Student: The target is the flagellar protein FliS from Bacillales: MAIINPYQTYQQNSVMTASPQELTLMLYSGSVKFIKIAKRAMNDKNFQEKNTNIIKAQNIILELRSTLNSDIDMSTGLEQMYEYMYSRLLEANMKNDLEALEEVETLMTDMRNTWKQAMALARKN

The starting minibinder is: MSPAEERAAKIARLERLLPKLQAVIDALGAMIEDGSATPDNVAMYYILRRFHAFLQRRLERLKAQ

This is the structural model for those sequences.
Amino acid sequence: MAIINPYQTYQQNSVMTASPQELTLMLYSGSVKFIKIAKRAMNDKNFQEKNTNIIKAQNIILELRSTLNSDIDMSTGLEQMYEYMYSRLLEANMKNDLEALEEVETLMTDMRNTWKQAMALARKN
Amino acid sequence: MSPAEERAAKIARLERLLPKLQAVIDALGAMIEDGSATPDNVAMYYILRRFHAFLQRRLERLKAQ
Repeated sequence: MAIINPYQTYQQNSVMTASPQELTLMLYSGSVKFIKIAKRAMNDKNFQEKNTNIIKAQNIILELRSTLNSDIDMSTGLEQMYEYMYSRLLEANMKNDLEALEEVETLMTDMRNTWKQAMALARKN
Repeated sequence: MSPAEERAAKIARLERLLPKLQAVIDALGAMIEDGSATPDNVAMYYILRRFHAFLQRRLERLKAQ
């Protein structure tokens, strides 16, 4: 991401200063969107669209993993969570397993909502 | 792999994963208690507790099959 000159009238500081936590929320939301598209495609037997959107969700999970702070032991727990979701999406794609897609969608939605609430509470302090 | 072997492998994976997650949750909880937790640590704590609970329920369902 390029650094935005603060006296540029067109540039908005809020967009360029999105916190790592806000970027994480955006990634969670994107993955949920792609999983929902993949679920619909699977139900419609559009297996090419299903494959495309599962891969997009998996790429978001890889990006989430790349944002983990390696200096914090607790990132190991998030790493395990992302690895589980990636593996379940792989299973869903290989076996056309709708239950696996619904599982990851539910997990990601819960994590997004929890992350959002925890971040909001932490900022008030 | 047969369906029974696949189920057993899933159970074994979850049984190895859950204690690892609990250890991380406990470490985050200790950091919250001693005031050293960052906002990211707090968010991780709650996220991992929900994930652990989810996996525990999945493990119970797999064992009940």

Tutor: All structures and binding effects here are computed rather than measured, so they may be mistaken.

Student: Binder L55 rests against target Y84. What does the substitution L55K do?

Tutor: That mutant comes out far behind the start in the prediction. It has no reliably modelled bound arrangement, so its contacts are unknown. A charged lysine probably makes a poor replacement for leucine against an aromatic ring.

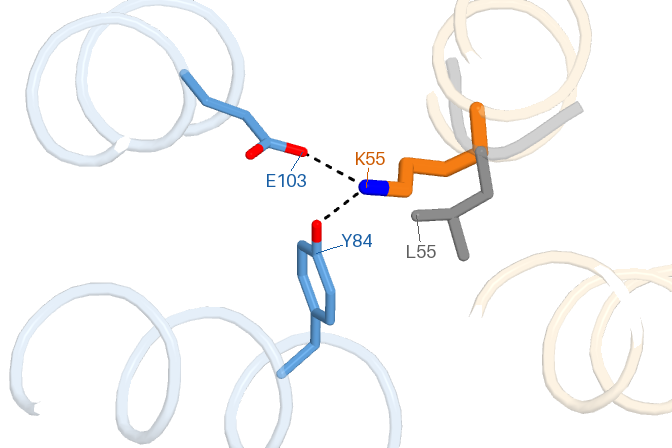
L55K near target Y84 and E103, with the old side chain gray, the new one orange and target residues blue. Only one of the repeated predictions is pictured each time, with dashes for its possible hydrogen bonds; only those that persist from model to model count as bonds in the text.

Student: What about L21H, where the leucine lies against target G77?

Tutor: It comes out level with the start. Histidine still covers G77, which suggests this spot can accommodate a more polar ring. L21 stays.

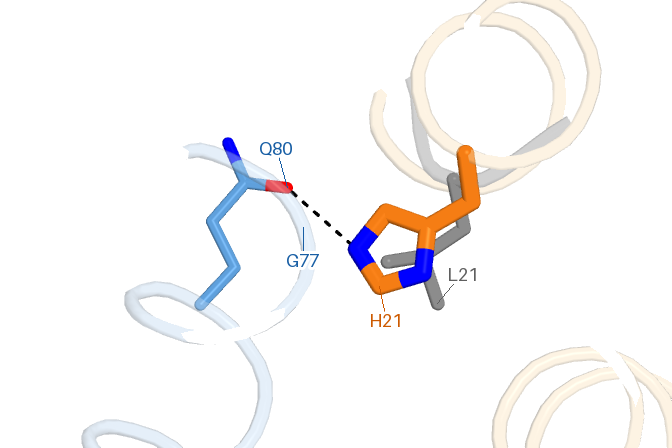
L21H with target G77 and Q80.

Student: Binder F54 touches target Y84, E103 and L107. How does F54S fare?

Tutor: The prediction puts it behind the start. Serine only grazes L107, and contacts shift along the binder's first helix too. The large ring probably fills space that serine leaves empty.

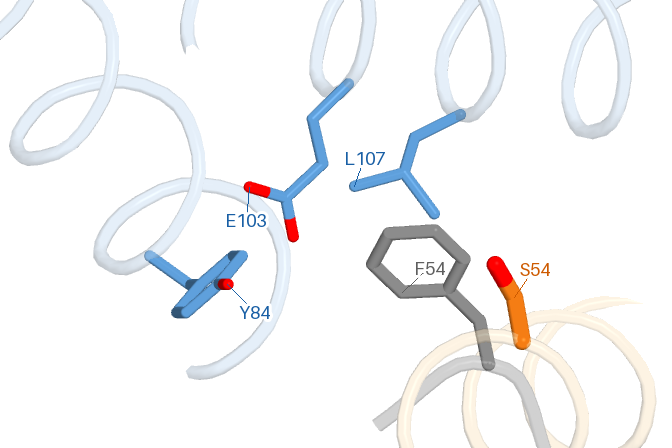
F54S with target Y84, E103 and L107.

Student: Binder Y46 just brushes target T114. What happens with Y46F?

Tutor: Nothing much separates it from the start. Phenylalanine makes the same glancing contact, so the hydroxyl seems to matter little. The start remains the running best.

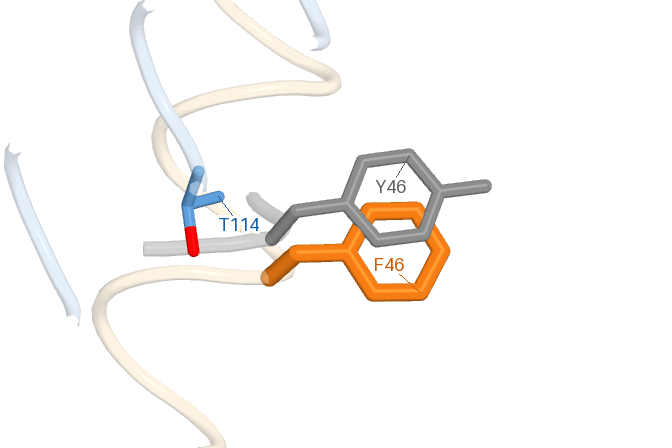
Y46F beside target T114.

Student: And V24S, replacing a valine that sits against target M74?

Tutor: This mutant comes out far ahead in the prediction and becomes the running best. Serine hydrogen-bonds to the backbone of target D73 and G77. Binder R13, L17 and K20 gain contacts with target S87, Y84 and Q80, respectively, while binder K10 loses its salt bridge to target E91. A smaller side chain may let the first helix settle more snugly.

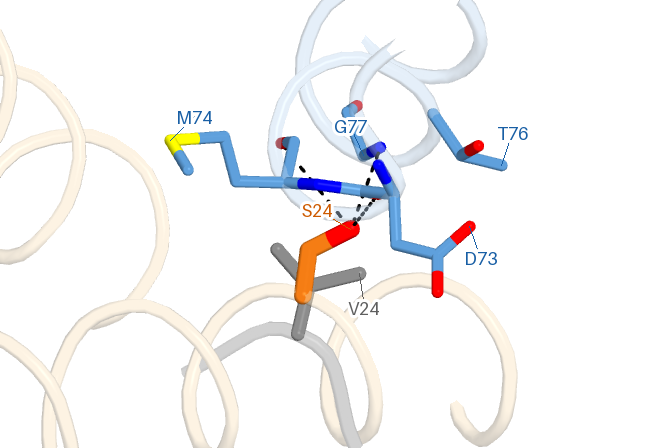
V24S with target D73, M74, T76 and G77.

Student: Binder R58 forms a salt bridge with target E103, near the positively charged target R88. What does R58K do?

Tutor: It moves ahead of the running best and is carried forward. Lysine keeps the bridge, remains near R88 and hydrogen-bonds to target Y84. Arginine makes that bond in the starting design too, so the advantage may lie in how lysine's smaller tip fits.

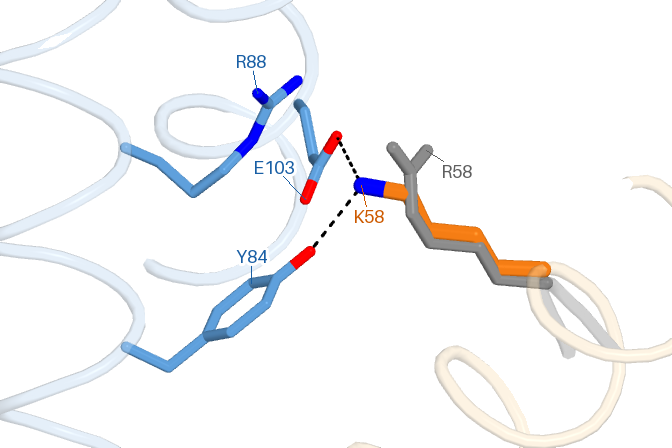
R58K with target Y84, R88 and E103.

Student: With that lysine bonding to target Y84 and E103, how does K58H compare?

Tutor: It falls behind in the prediction, so K58 stays. Histidine hardly reaches Y84 and loses the salt bridge, probably because it is shorter and mostly uncharged.

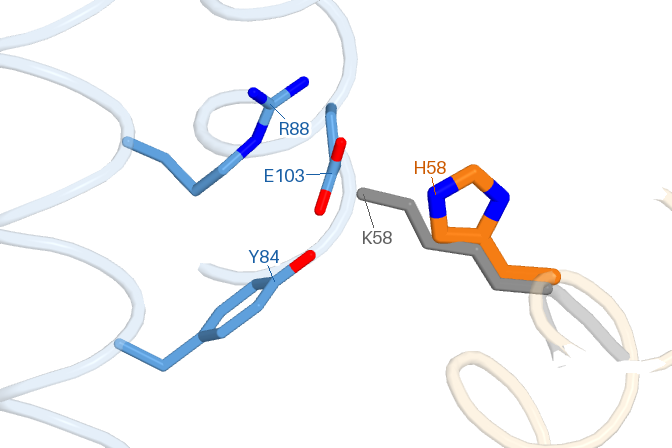
K58H with target Y84, R88 and E103.

Student: Binder F51 nestles against target M81, Y84 and L107. What comes of F51S?

Tutor: It comes out ahead, and S51 joins the running best. Serine keeps only the M81 contact, but binder L14 now meets target Y84 and binder L21 reaches M81. Binder I47 and R50 give up packing against target M81 and D110, respectively. Removing the ring may let the helices seat differently, with the gains outweighing the losses.

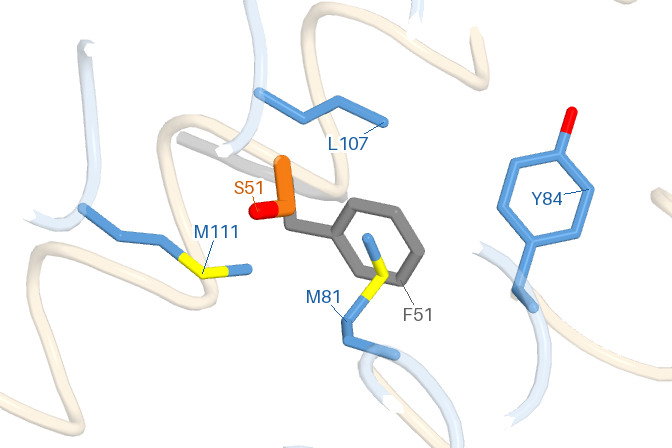
F51S with target M81, Y84, L107 and M111.

Student: Binder R13 now lies on target Y84, pairs with target E91 and sits near target R88. What about R13Q?

Tutor: The prediction is about even with the running best, and R13 stays. Glutamine keeps the Y84 contact. Losing the attraction to E91 may be offset by losing the repulsion from R88.

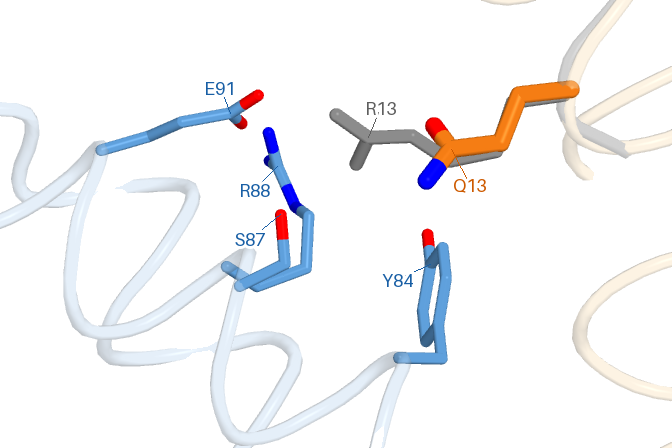
R13Q with target Y84, S87, R88 and E91.

Student: Binder P39 touches target A122. How does P39Y do?

Tutor: It ties with the running best and is not kept. Tyrosine reaches target Q21 as well as A122, but that extra contact apparently adds little.

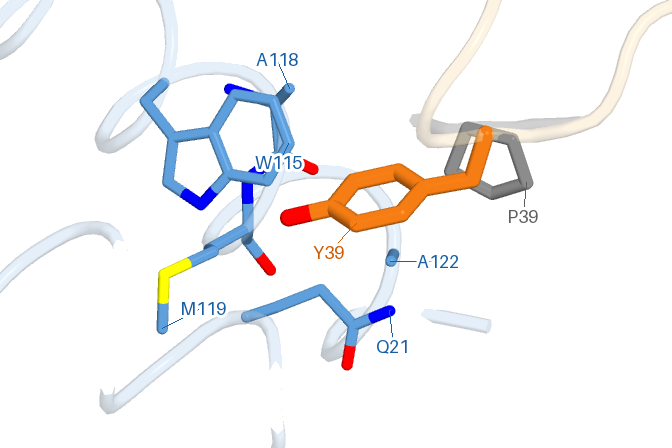
P39Y with target Q21, W115 and A122.

Student: Binder D40 hydrogen-bonds to target Q21 and leans on both it and target W115. What does D40N change?

Tutor: The mutant comes out level, so D40 remains. Asparagine makes the same contacts, suggesting that the negative charge is dispensable.

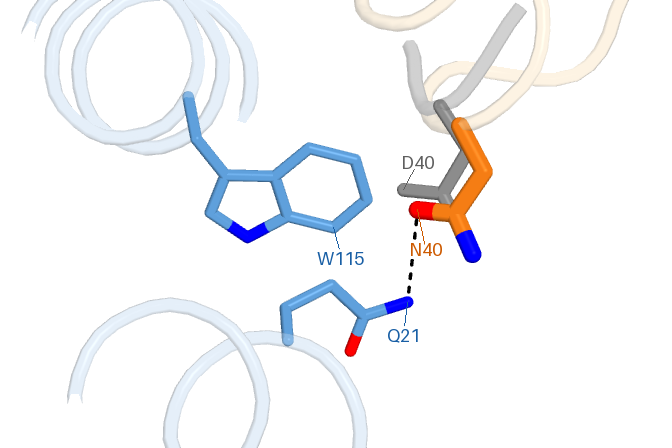
D40N with target Q21 and W115.

Student: And A27K, where the alanine scarcely meets target D73?

Tutor: It lands neither ahead nor behind, and A27 stays. Lysine lies against D73 and forms a salt bridge with it. Such pairs often gain little when water competes for both charges, which may apply here.

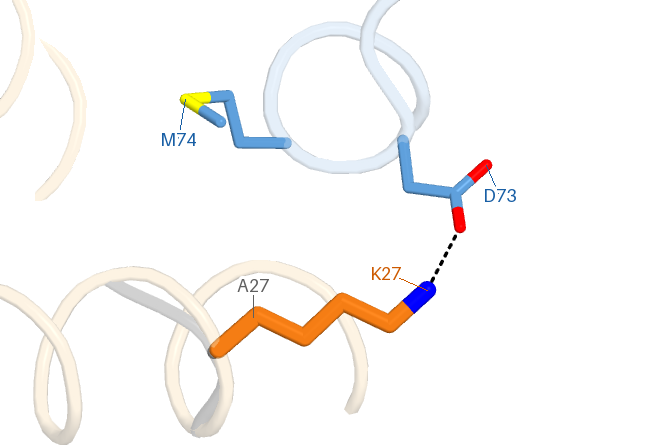
A27K with target D73 and M74.

Student: Binder K20 runs alongside target Q80. What happens with K20R?

Tutor: The prediction shows no real change, so the lysine is retained. Arginine keeps the contact and adds a hydrogen bond to Q80, perhaps merely replacing one with water.

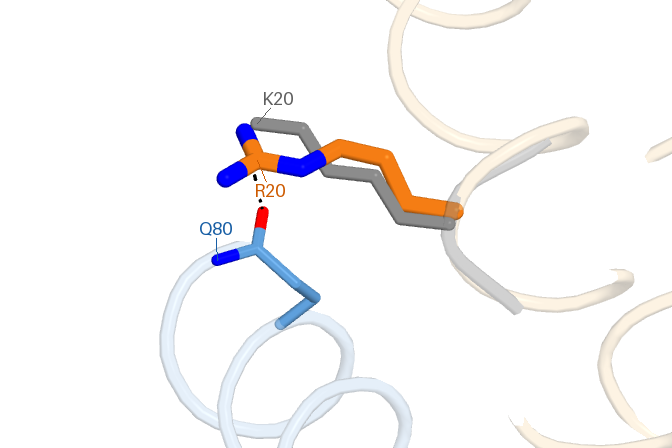
K20R beside target Q80.

Student: Binder S24 hydrogen-bonds to the target backbone at D73 and G77. How does S24A fare?

Tutor: It comes out level with the running best, which keeps S24. Alanine lacks those bonds and only skims target D73, M74 and G77. Serine's advantage over valine therefore probably owes more to size than to hydrogen bonding.

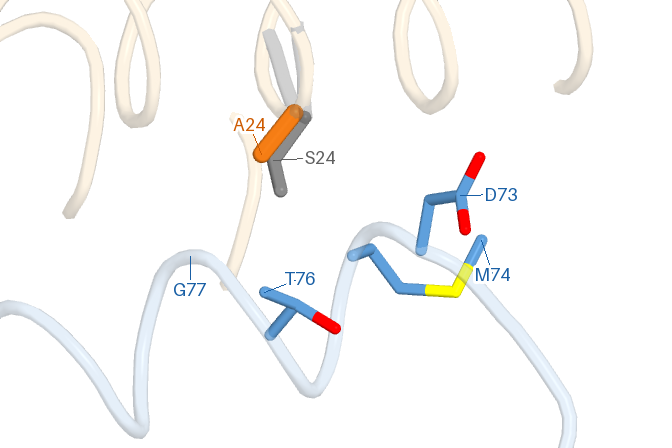
S24A with target D73, M74, T76 and G77.

Student: What about L28Y, at a leucine resting on target M74?

Tutor: The two are about even, and L28 stays. Tyrosine still covers M74, apparently serving as well as leucine. Elsewhere, binder S24 gains a hydrogen bond to the M74 backbone, while binder P39 loses touch with target A122.

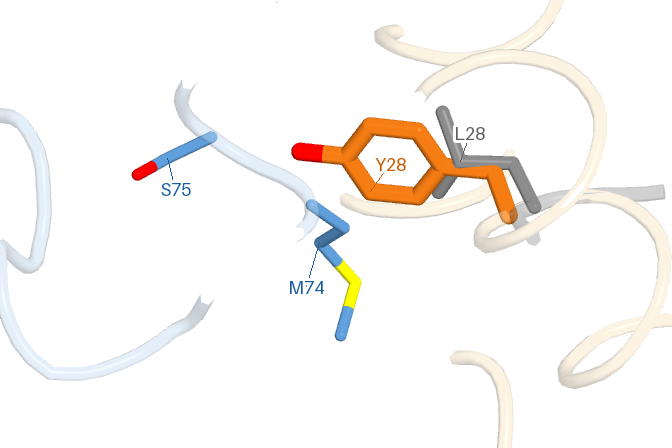
L28Y with target M74 and S75.

Student: Returning to binder P39 and its contact with target A122, what does P39F do?

Tutor: It draws level in the prediction and is not carried forward. Phenylalanine spreads over target Q21, W115, A118, M119 and A122, and binder I47 reaches target Y28. However, binder D40 loses its hydrogen bond to Q21 and its contact with W115, so the changes may cancel.

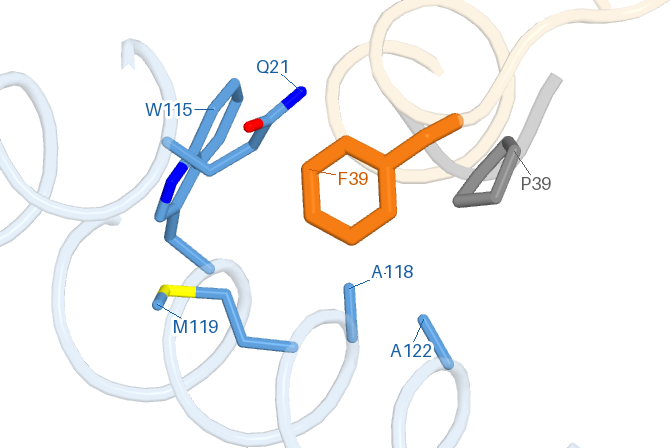
P39F with target Q21, W115, A118, M119 and A122.

Student: And K20T, replacing the lysine against target Q80?

Tutor: This mutant also keeps pace with the running best, which is unchanged. Threonine touches target T76 and Q80. With lysine, arginine and threonine faring alike, neither length nor charge seems critical here.

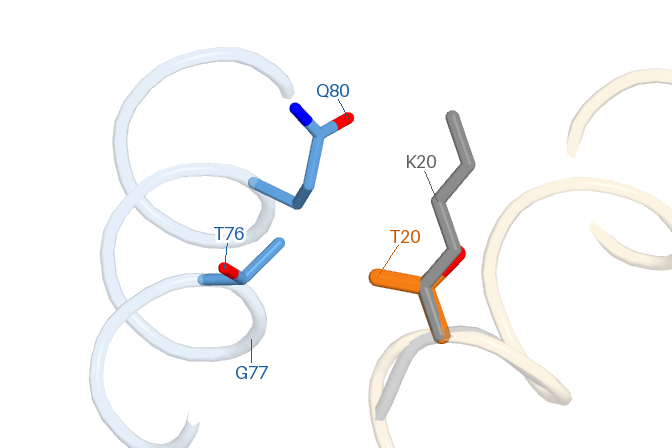
K20T with target T76, G77 and Q80.

Student: Binder A43 sits against target W115. How does A43Q compare?

Tutor: It comes out behind in the prediction, so A43 stays. Glutamine touches W115 and target A118, but binder P39 loses target A122 and binder D40 loses W115. The longer side chain probably pushes its neighbours away.

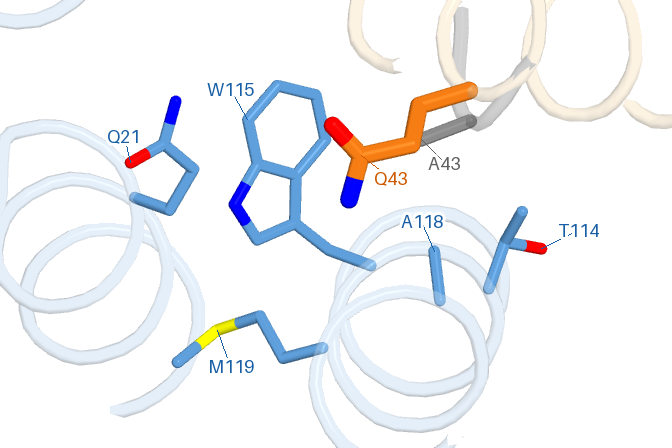
A43Q with target Q21, T114, W115, A118 and M119.

Student: Which design is best overall?

Tutor: The one carrying V24S, F51S and R58K. It comes out far ahead of the start in the prediction, with a confidently modelled interface: MSPAEERAAKIARLERLLPKLQASIDALGAMIEDGSATPDNVAMYYILRRSHAFLQRKLERLKAQ

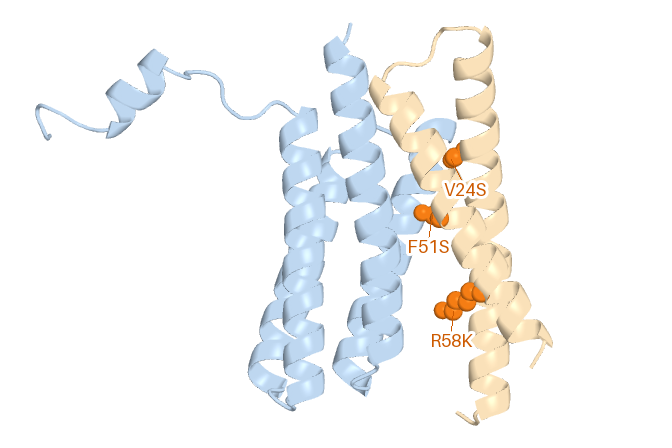
The whole final complex, with the target pale blue, the binder pale orange and side chains that differ from the start as orange spheres.

Student: So what does FliS want from a binder?

Tutor: The predictions favor a largely hydrophobic face spread across two helices. Binder L55 covers target M81 and Y84, and binder F54 lies against target E103, T106 and L107. At binder position 58, lysine does better than arginine or histidine, reaching target Y84 and E103. Binder L14, L17, L21, L28, M31, M44, I47 and L48 supply further modelled packing, though most go untested.

They also favor small side chains within that face: serine or alanine at binder position 24, opposite target G77; serine at 51, against target M81; and alanine at 43, against target W115. Binder positions 13, 20, 21, 27, 28, 39, 40 and 46 tolerate the substitutions tried, and extra contacts there bring no clear gain in predicted binding.

The predictions argue against lysine at 55, shrinking 54 to serine, giving up the salt bridge at 58, and added bulk at 24, 43 or 51.